The target is a VapC45 protein containing a PIN-like domain. The binder is a 65-residue minibinder built from two helices.

Target sequence: MSSPRNTASAKRKSKRSAERNSSAQKSSPPPEFLLDRCLGKGVAIGLAELGWIIHRITDHFPNDAQAITDEEWIDYGLCHGWIPLCKDSRIKSRPAERRPLVDHDAPLFYLDNQQLVITEMIARFHSAQAAIYRAIRRGGAAAYAVGPVGQRLRKTWP

Starting binder sequence: QQMSGDDMLEAVVKAAKAAGLSKEDIKEVVLLALPVIGPEEERQLRRRRRLRRRRRHRRRRHRRR

Computed backbone of the complex, before any changes:
Amino acid sequence: MSSPRNTASAKRKSKRSAERNSSAQKSSPPPEFLLDRCLGKGVAIGLAELGWIIHRITDHFPNDAQAITDEEWIDYGLCHGWIPLCKDSRIKSRPAERRPLVDHDAPLFYLDNQQLVITEMIARFHSAQAAIYRAIRRGGAAAYAVGPVGQRLRKTWP
Amino acid sequence: QQMSGDDMLEAVVKAAKAAGLSKEDIKEVVLLALPVIGPEEERQLRRRRRLRRRRRHRRRRHRRR
């Protein structure tokens, strides 16, 4: 009965439990993000320079990721622990794209305006960074609209 | 002559890196390019004038611990 599973198992479970059960949110690793192709290279560069950990789907799929569905790239990212950032709200009208969020119990963040220039897109995400990070730590399958600078993050699904 | 925001930001970041600017300097360049940054970030960029506020530590915040 003195098997080391108590030691090794407790250490691994303690890490995950502390991340979920305790208020030791300070010890959590920073979130990493996978960006929708439509957000573009400039958003990825800007956020990365501002200290975000950014991955682009065009780096992970052939043909500039043109053949990959939203369900596919979102699920791929969440399997790696990467939170999806999207340019628009199409996930709300396409239930199949919500499935990866449910499967991984994870949130998605999107812009509520399709006519933004690159610097406004960066400004919206970055000004909402603290709220985005809090929503990620909270967990739960959800879609959040990221509105104008100064506006609170809004859960729009479920 | 007009550049898209994507082209302008990428060009500015590339130029800053080629000039050997630090990560912190490049971050400030990006922040300066954003249309709506909180007033505190803009004051940060102007804080190079800290000669006026006594060249020692940022004494008020540093000392209020």

The site spans two helical stretches of the target. One runs from Lys41 to Leu50 and places the charged Lys41 and Glu49 among small or hydrophobic residues, including Gly42, Ile45 and Gly46. The other presents Ile118, Thr119, Ile122, Ala123 and His126. In the starting design, the binder's first helix pairs Glu10 with target Lys41 and Lys17 with target Glu49. Its second helix lays Val30 and Leu31 against target Leu50, and Leu34 and Pro35 against the region around target Thr119.

All structures and binding outcomes described here are computed predictions, not measurements. Each variant is made from, and compared with, the best design so far, called the reference.

Per the model, L9I, in the binder's first helix, probably boosts affinity for the target. The original Leu9 only grazes target Gly42, Gly46, Ile118 and Ile122, whereas Ile9 settles against target Thr119 and Ile122. The two side chains have the same size and similar hydrophobicity, but isoleucine branches closer to the backbone, so the gain plausibly comes from a better match of shape. This variant becomes the reference.

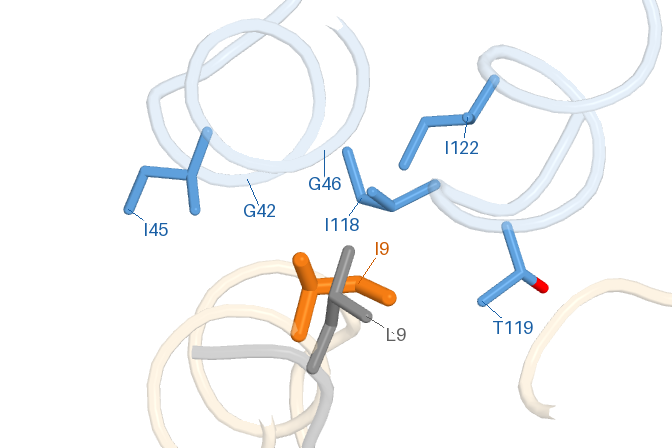
The L9I substitution, with the old side chain in gray, the new one in orange, and target Gly42, Ile45, Gly46, Ile118, Thr119 and Ile122 in blue. Dashes in these pictures mark polar contacts in a single prediction; the text follows the consensus of the predictions, so the two can differ.

Against the reference, the R65Q variant roughly ties on predicted affinity. Position 65 is the binder's last residue and lies in a loop, where neither arginine nor glutamine keeps a lasting contact with the target. Removing a charge here seems to matter little, and Arg65 stays.

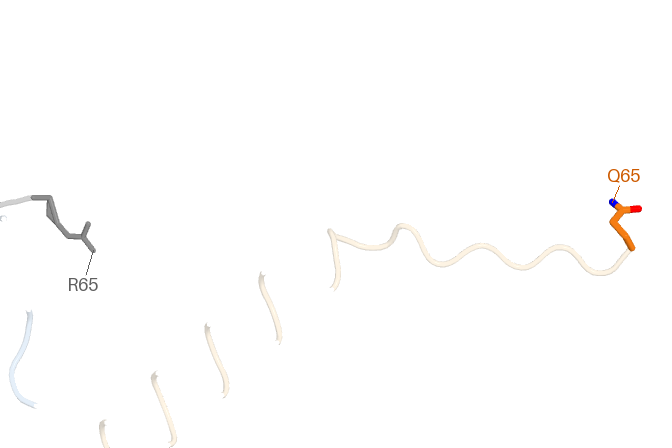
The R65Q substitution, with the old binder superimposed on the new pose and no target residue near enough to draw.

The short version for K27T with L31M: much worse predicted binding. In the reference, Lys27 and Leu31 sit one turn apart on the binder's second helix and both rest against target Leu50. The variant cannot be placed on the target with confidence, so its contacts are unknown. Threonine lacks the long aliphatic stem of lysine and is less suited to a helix, while methionine is more flexible than leucine. Either change could loosen the packing around Leu50, and neither is kept.

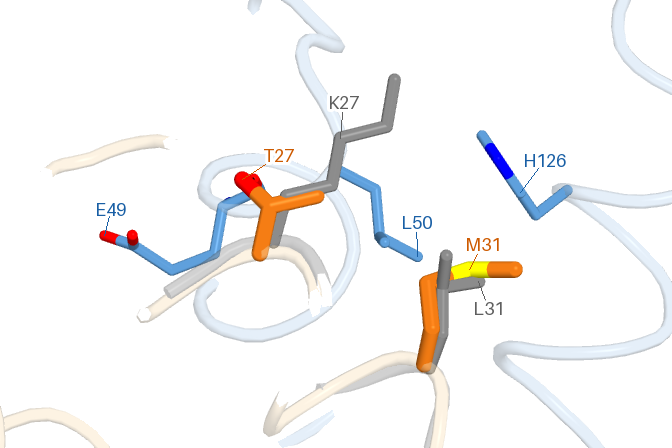
The K27T and L31M substitutions, shown with target Glu49, Leu50 and His126.

Modelled binding strength for the variant carrying I26R and L45R seems higher than for the reference. Both positions lie in the binder's second helix. Ile26 touches target Glu49 but cannot complement its charge, whereas Arg26 preserves the packing and adds a salt bridge. Neither Leu45 nor Arg45 holds a steady target contact at this stage. The salt bridge is thus the more evident explanation, although the substitutions are not tested separately. Both pass into the new reference.

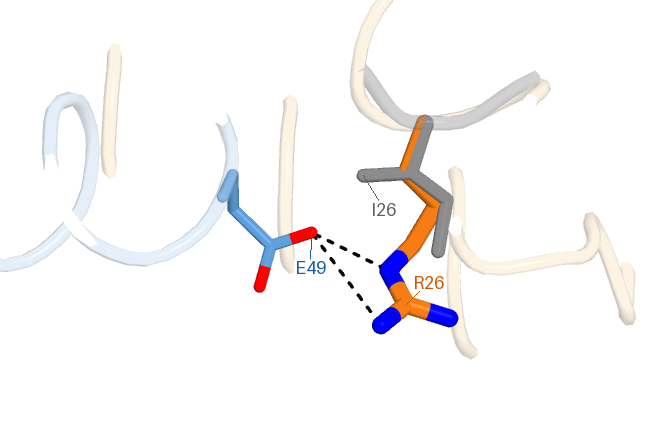
The I26R substitution beside target Glu49.

According to the model, H57G probably does not alter affinity appreciably. His57 lies far along the binder's second helix and has no stable contact with the target, nor does the glycine that replaces it. Glycine usually destabilizes a helix, but no such cost is apparent in this comparison. The reference is unchanged.

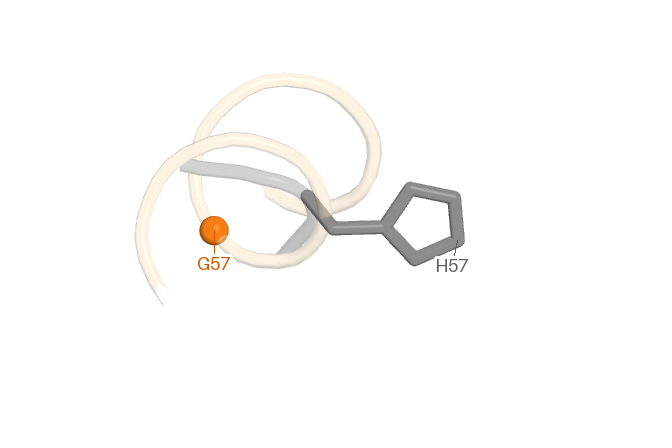
The H57G substitution, with the old binder overlaid on the new pose and no target residue within drawing range.

Set against the reference, the L34M variant loses on predicted affinity. Leu34, in the binder's second helix, fits against target Thr119, Ile122 and Ala123. Met34 still reaches Ile122 and Ala123 but gives up Thr119. Since both side chains are hydrophobic, the result suggests that shape also counts, with branched leucine filling this patch better than linear methionine. Leu34 is retained.

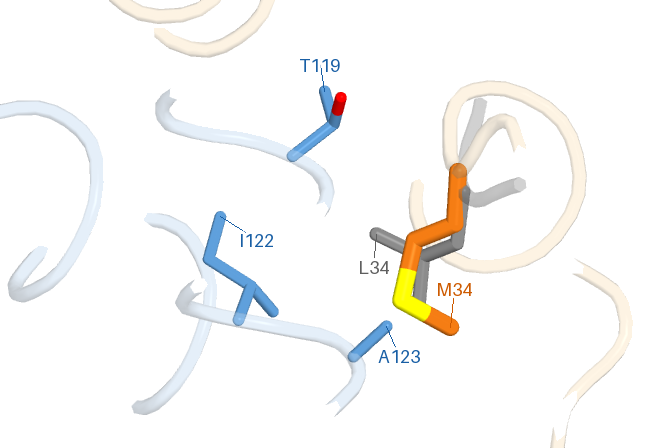
The L34M substitution, shown with target Thr119, Ile122 and Ala123.

For P39A with R64Q, the prediction in brief is much better binding. Neither position, both in the binder's second helix, holds a steady target contact before or after, and the differences appear elsewhere. Binder Asp6 now leans on target Lys41, binder Asp7 forms a salt bridge with the same lysine, and binder Ile37 meets target Thr119. Meanwhile, binder Ile9 leaves Thr119, and binder Pro35 leaves both Thr119 and target Glu120.

Proline cannot donate a backbone hydrogen bond and often bends a helix, so its replacement by alanine may let the binder seat itself differently. This remains an inference, because R64Q is made at the same time. Both substitutions are carried forward.

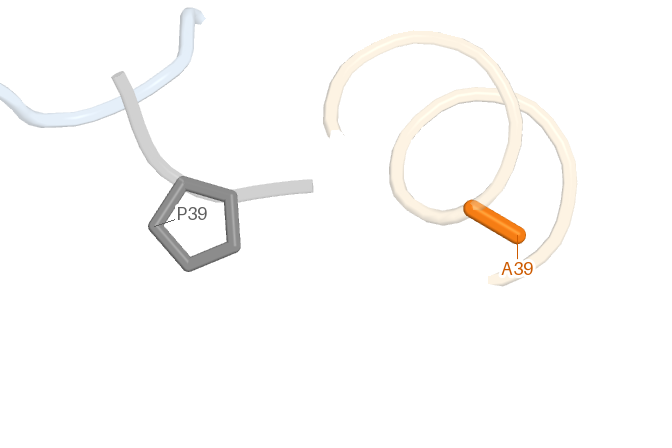
The P39A substitution, with the old binder laid over the new pose and no target residue close enough to show.

Computed binding strength for the variant with K27E and L34Q seems far lower than for the reference. Binder Lys27 had rested on target Leu50, and binder Leu34 on target Thr119 and Ile122, but the variant has no reliable bound arrangement to compare. Glu27 might be repelled by nearby target Glu49, and Gln34 would bring a polar amide to a largely hydrophobic contact. Either or both could be responsible, and the pair is discarded.

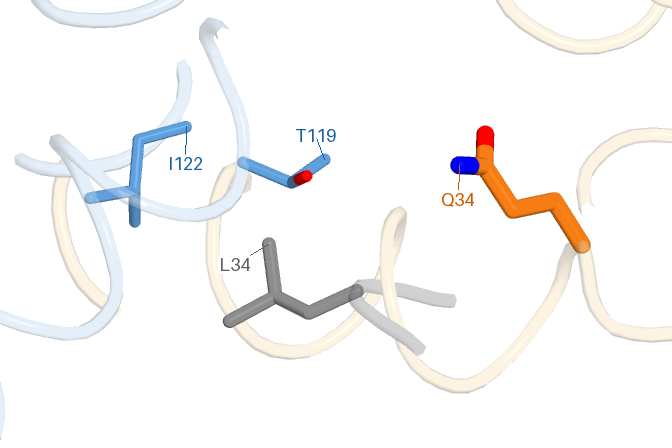
The L34Q substitution, with the variant superimposed on the earlier design's pose beside target Thr119 and Ile122.

Per the model, V30L probably leaves affinity about where it is. Val30, in the binder's second helix, contacts target Glu49 and Leu50, and the larger leucine extends to target Gly46 as well. In the first helix, however, Glu10 stops packing against target Lys41, and Lys17 loses its salt bridge to target Glu49. The local gain and the more distant losses may cancel. The reference keeps Val30.

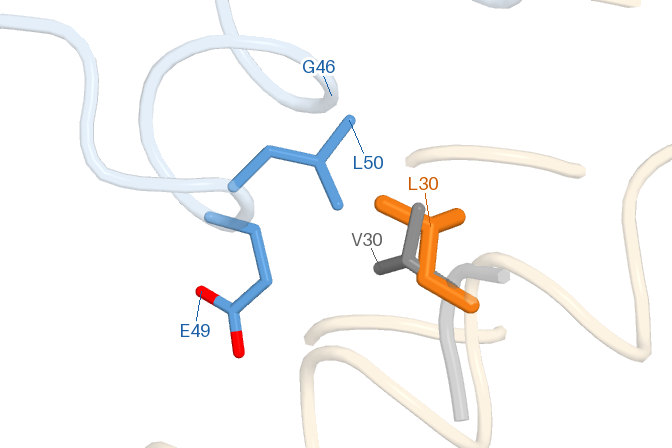
The V30L substitution, shown with target Gly46, Glu49 and Leu50.

Compared with the reference, the E42I variant comes out about even on predicted affinity. Glu42 of the binder's second helix only brushes target Val117, and isoleucine does no more. A hydrophobic side chain generally helps when it buries surface, and this position appears too peripheral for that. The substitution is not adopted.

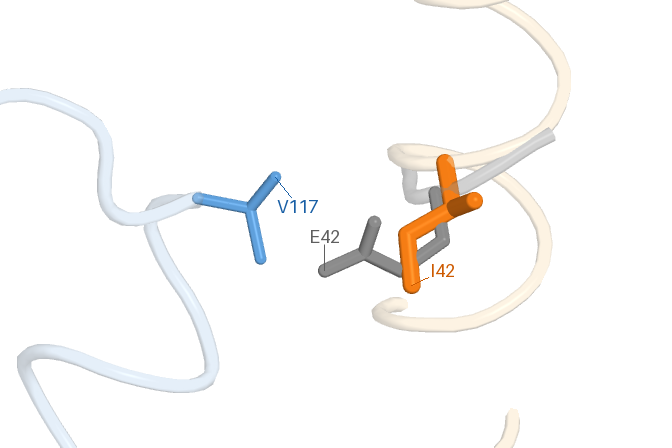
The E42I substitution near target Val117.

In short, I37T is expected to make binding much worse. Ile37, in the binder's second helix, lies against target Thr119, while the smaller, more polar threonine finds no lasting contact. The losses spread: binder Asp7 gives up its salt bridge to target Lys41, and binder Glu41 loses its packing against target Val117 and its hydrogen bond to the backbone of target Ile118. Binder Ile9 and Pro35 regain the contacts they had before P39A and R64Q. This partial reversal suggests that Ile37 helps hold the newer arrangement in place, and the isoleucine stays.

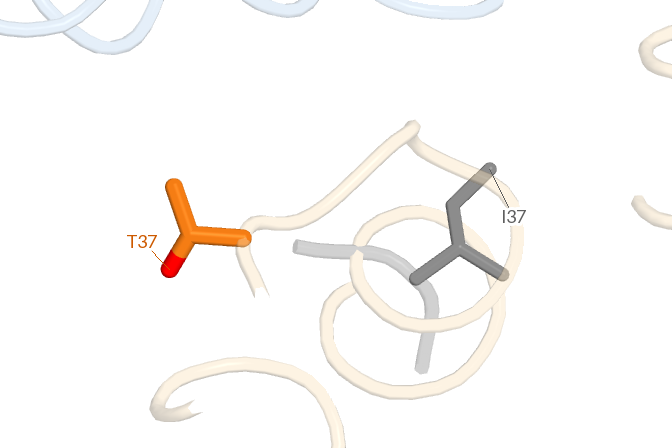
The I37T substitution, with the old binder superimposed on the new pose and no target residue near enough to appear.

Predicted binding strength for the L31F variant seems lower than for the reference. Binder Leu31 now touches both target Leu50 and His126, linking the two stretches of the site. Phe31 only skims Leu50, and a new contact between binder Ile9 and target Ile118 apparently does not compensate. The rigid aromatic ring probably fits this space less well than leucine, despite its larger surface. Leu31 remains.

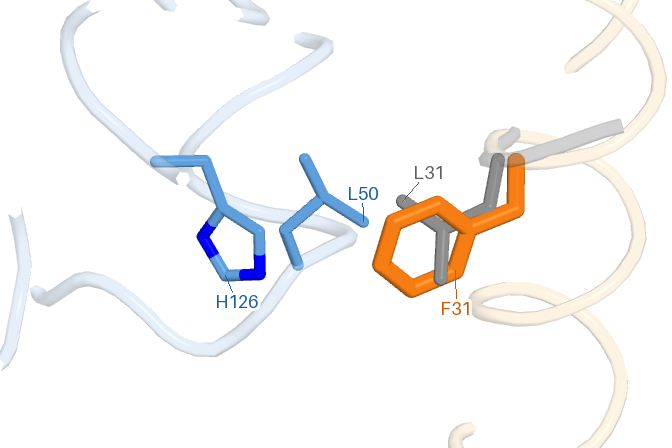
The L31F substitution, shown with target Leu50 and His126.

By the model's estimate, L34N together with G38D probably lowers affinity sharply. Binder Asn34 still touches target Thr119 and forms a hydrogen bond to its backbone, but lacks the contact that leucine makes with target Ile122. One turn along, binder Gly38 had lightly touched Thr119, and Asp38 has no steady partner. Binder Ile37 moves from Thr119 to target Ala123 and His126, and binder Val36 also meets Ala123. Binder Asp6 and Glu41 lose their packing against target Ile118 and Val117, respectively. The new hydrogen bond seems a poor exchange for the disturbed packing, though the blame cannot be divided between the substitutions. Neither is kept.

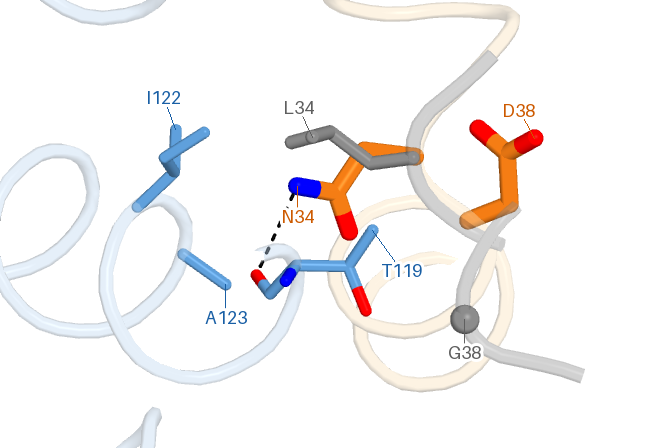
The L34N and G38D substitutions, shown with target Thr119, Ile122 and Ala123.

Against the reference, the variant with E41K and E42K loses heavily on predicted affinity. Glu41, in the binder's second helix, nestles against target Val117, Ile118 and Thr119, with hydrogen bonds to the backbone of Ile118 and Thr119 and to the Thr119 side chain. A carboxylate can accept hydrogen bonds from backbone amides and a hydroxyl, which the ammonium group of lysine cannot do.

Neither new lysine holds a target contact, and the binder shifts. Its Asp6 and Asp7 part from target Lys41, its Ile9 trades target Gly42 for Thr119, and its Val36 reaches target Val149. E41K is the likelier cause, since Glu42 only brushes the target and tolerates isoleucine, but a cost from E42K is not excluded. The reference stands.

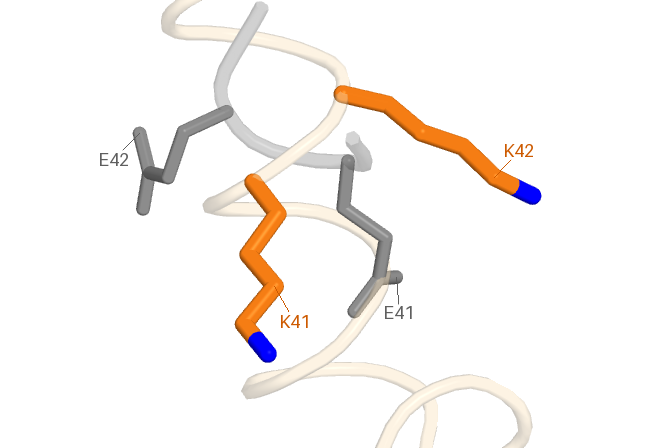
The E41K and E42K substitutions, with the old binder overlaid on the new pose and no target residue close enough to draw.

The short version for R26Y: binding is predicted to be far worse. Binder Arg26 both lies against target Glu49 and pairs with its charge, whereas the tyrosine variant yields no trustworthy placement. Loss of the salt bridge may be only part of the reason, because earlier designs dock with uncharged isoleucine here. The bulky ring may also be hard to accommodate, though there are no contacts to confirm this. Arg26 is retained.

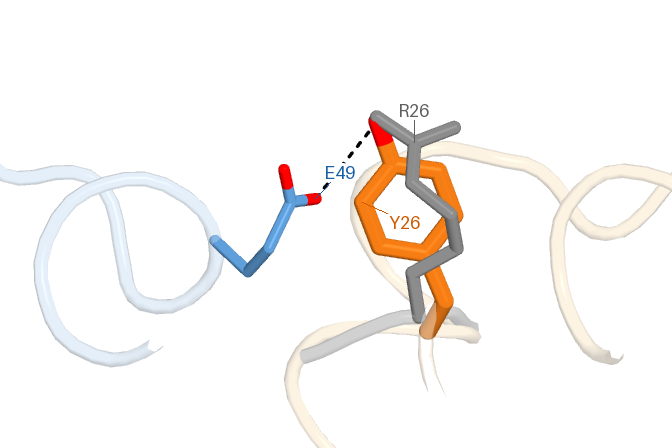
The R26Y substitution, shown with target Glu49.

Modelled binding strength for the variant combining E10F and E41V seems lower than for the reference. In the binder's first helix, Phe10 keeps the contact with target Ile45 but loses the packing and salt bridge that Glu10 makes with target Lys41. In the second, Val41 touches only target Val117 and cannot reproduce the hydrogen bonds of glutamate. Binder Asp7 also loses its salt bridge to Lys41, and binder Ile9 exchanges target Ile122 for Ile118. Each substitution removes a well-matched polar interaction, so both may contribute. Neither is carried forward.

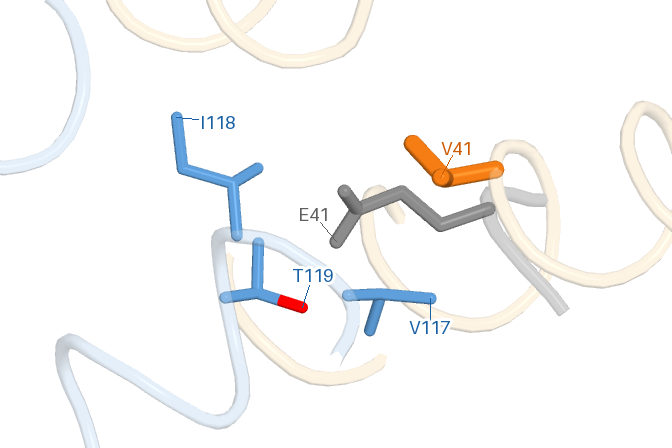
The E41V substitution, shown with target Val117, Ile118 and Thr119.

The best design overall therefore carries L9I, I26R, P39A, L45R and R64Q. It is predicted to bind far better than the starting design, and its interface is modelled with confidence.

Final binder sequence: QQMSGDDMIEAVVKAAKAAGLSKEDRKEVVLLALPVIGAEEERQRRRRRRLRRRRRHRRRRHRQR

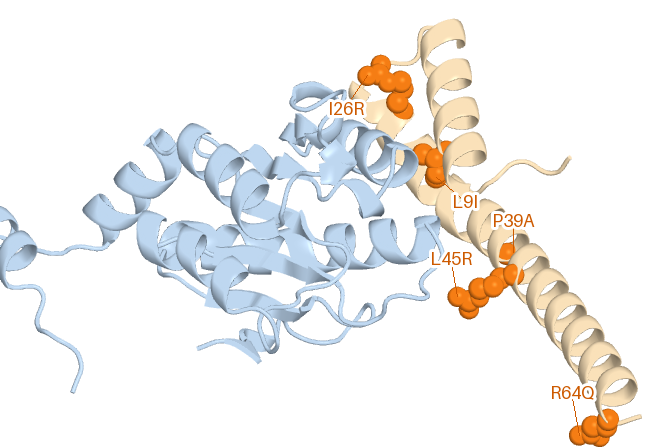
The whole final complex, with the target in pale blue, the binder in pale orange, and side chains that differ from the start as orange spheres.

For this target, the predictions favor an aliphatic center flanked by complementary polar groups. At the center, binder Ile9 and Val13 cover target Ile45, binder Lys27, Val30 and Leu31 surround target Leu50, and binder Leu34 and Ile37 meet target Thr119, with Ile9 and Leu34 also reaching target Ile122. Isoleucine is preferred at positions 9 and 37 and leucine at 31 and 34, while position 30 accepts valine or leucine.

At the edges, the favored binder offers acidic Asp6, Asp7 and Glu10 to target Lys41, and basic Lys17 and Arg26 to target Glu49. Its Glu41 supplies hydrogen bond acceptors for target Ile118 and Thr119, and in the final model its Arg45 reaches target Val117 and the backbone of Gln115. Alanine in place of binder Pro39 may help position these contacts, though it is tested only alongside R64Q.

The predictions disfavor tyrosine at binder position 26, phenylalanine at 31, methionine at 34 and threonine at 37. On the less direct evidence of paired substitutions, they also disfavor polar amides at 34 and the replacement of Glu10, Lys27 or Glu41. The single substitutions at 42, 57 and 65, which have little or no contact with the target, make little predicted difference.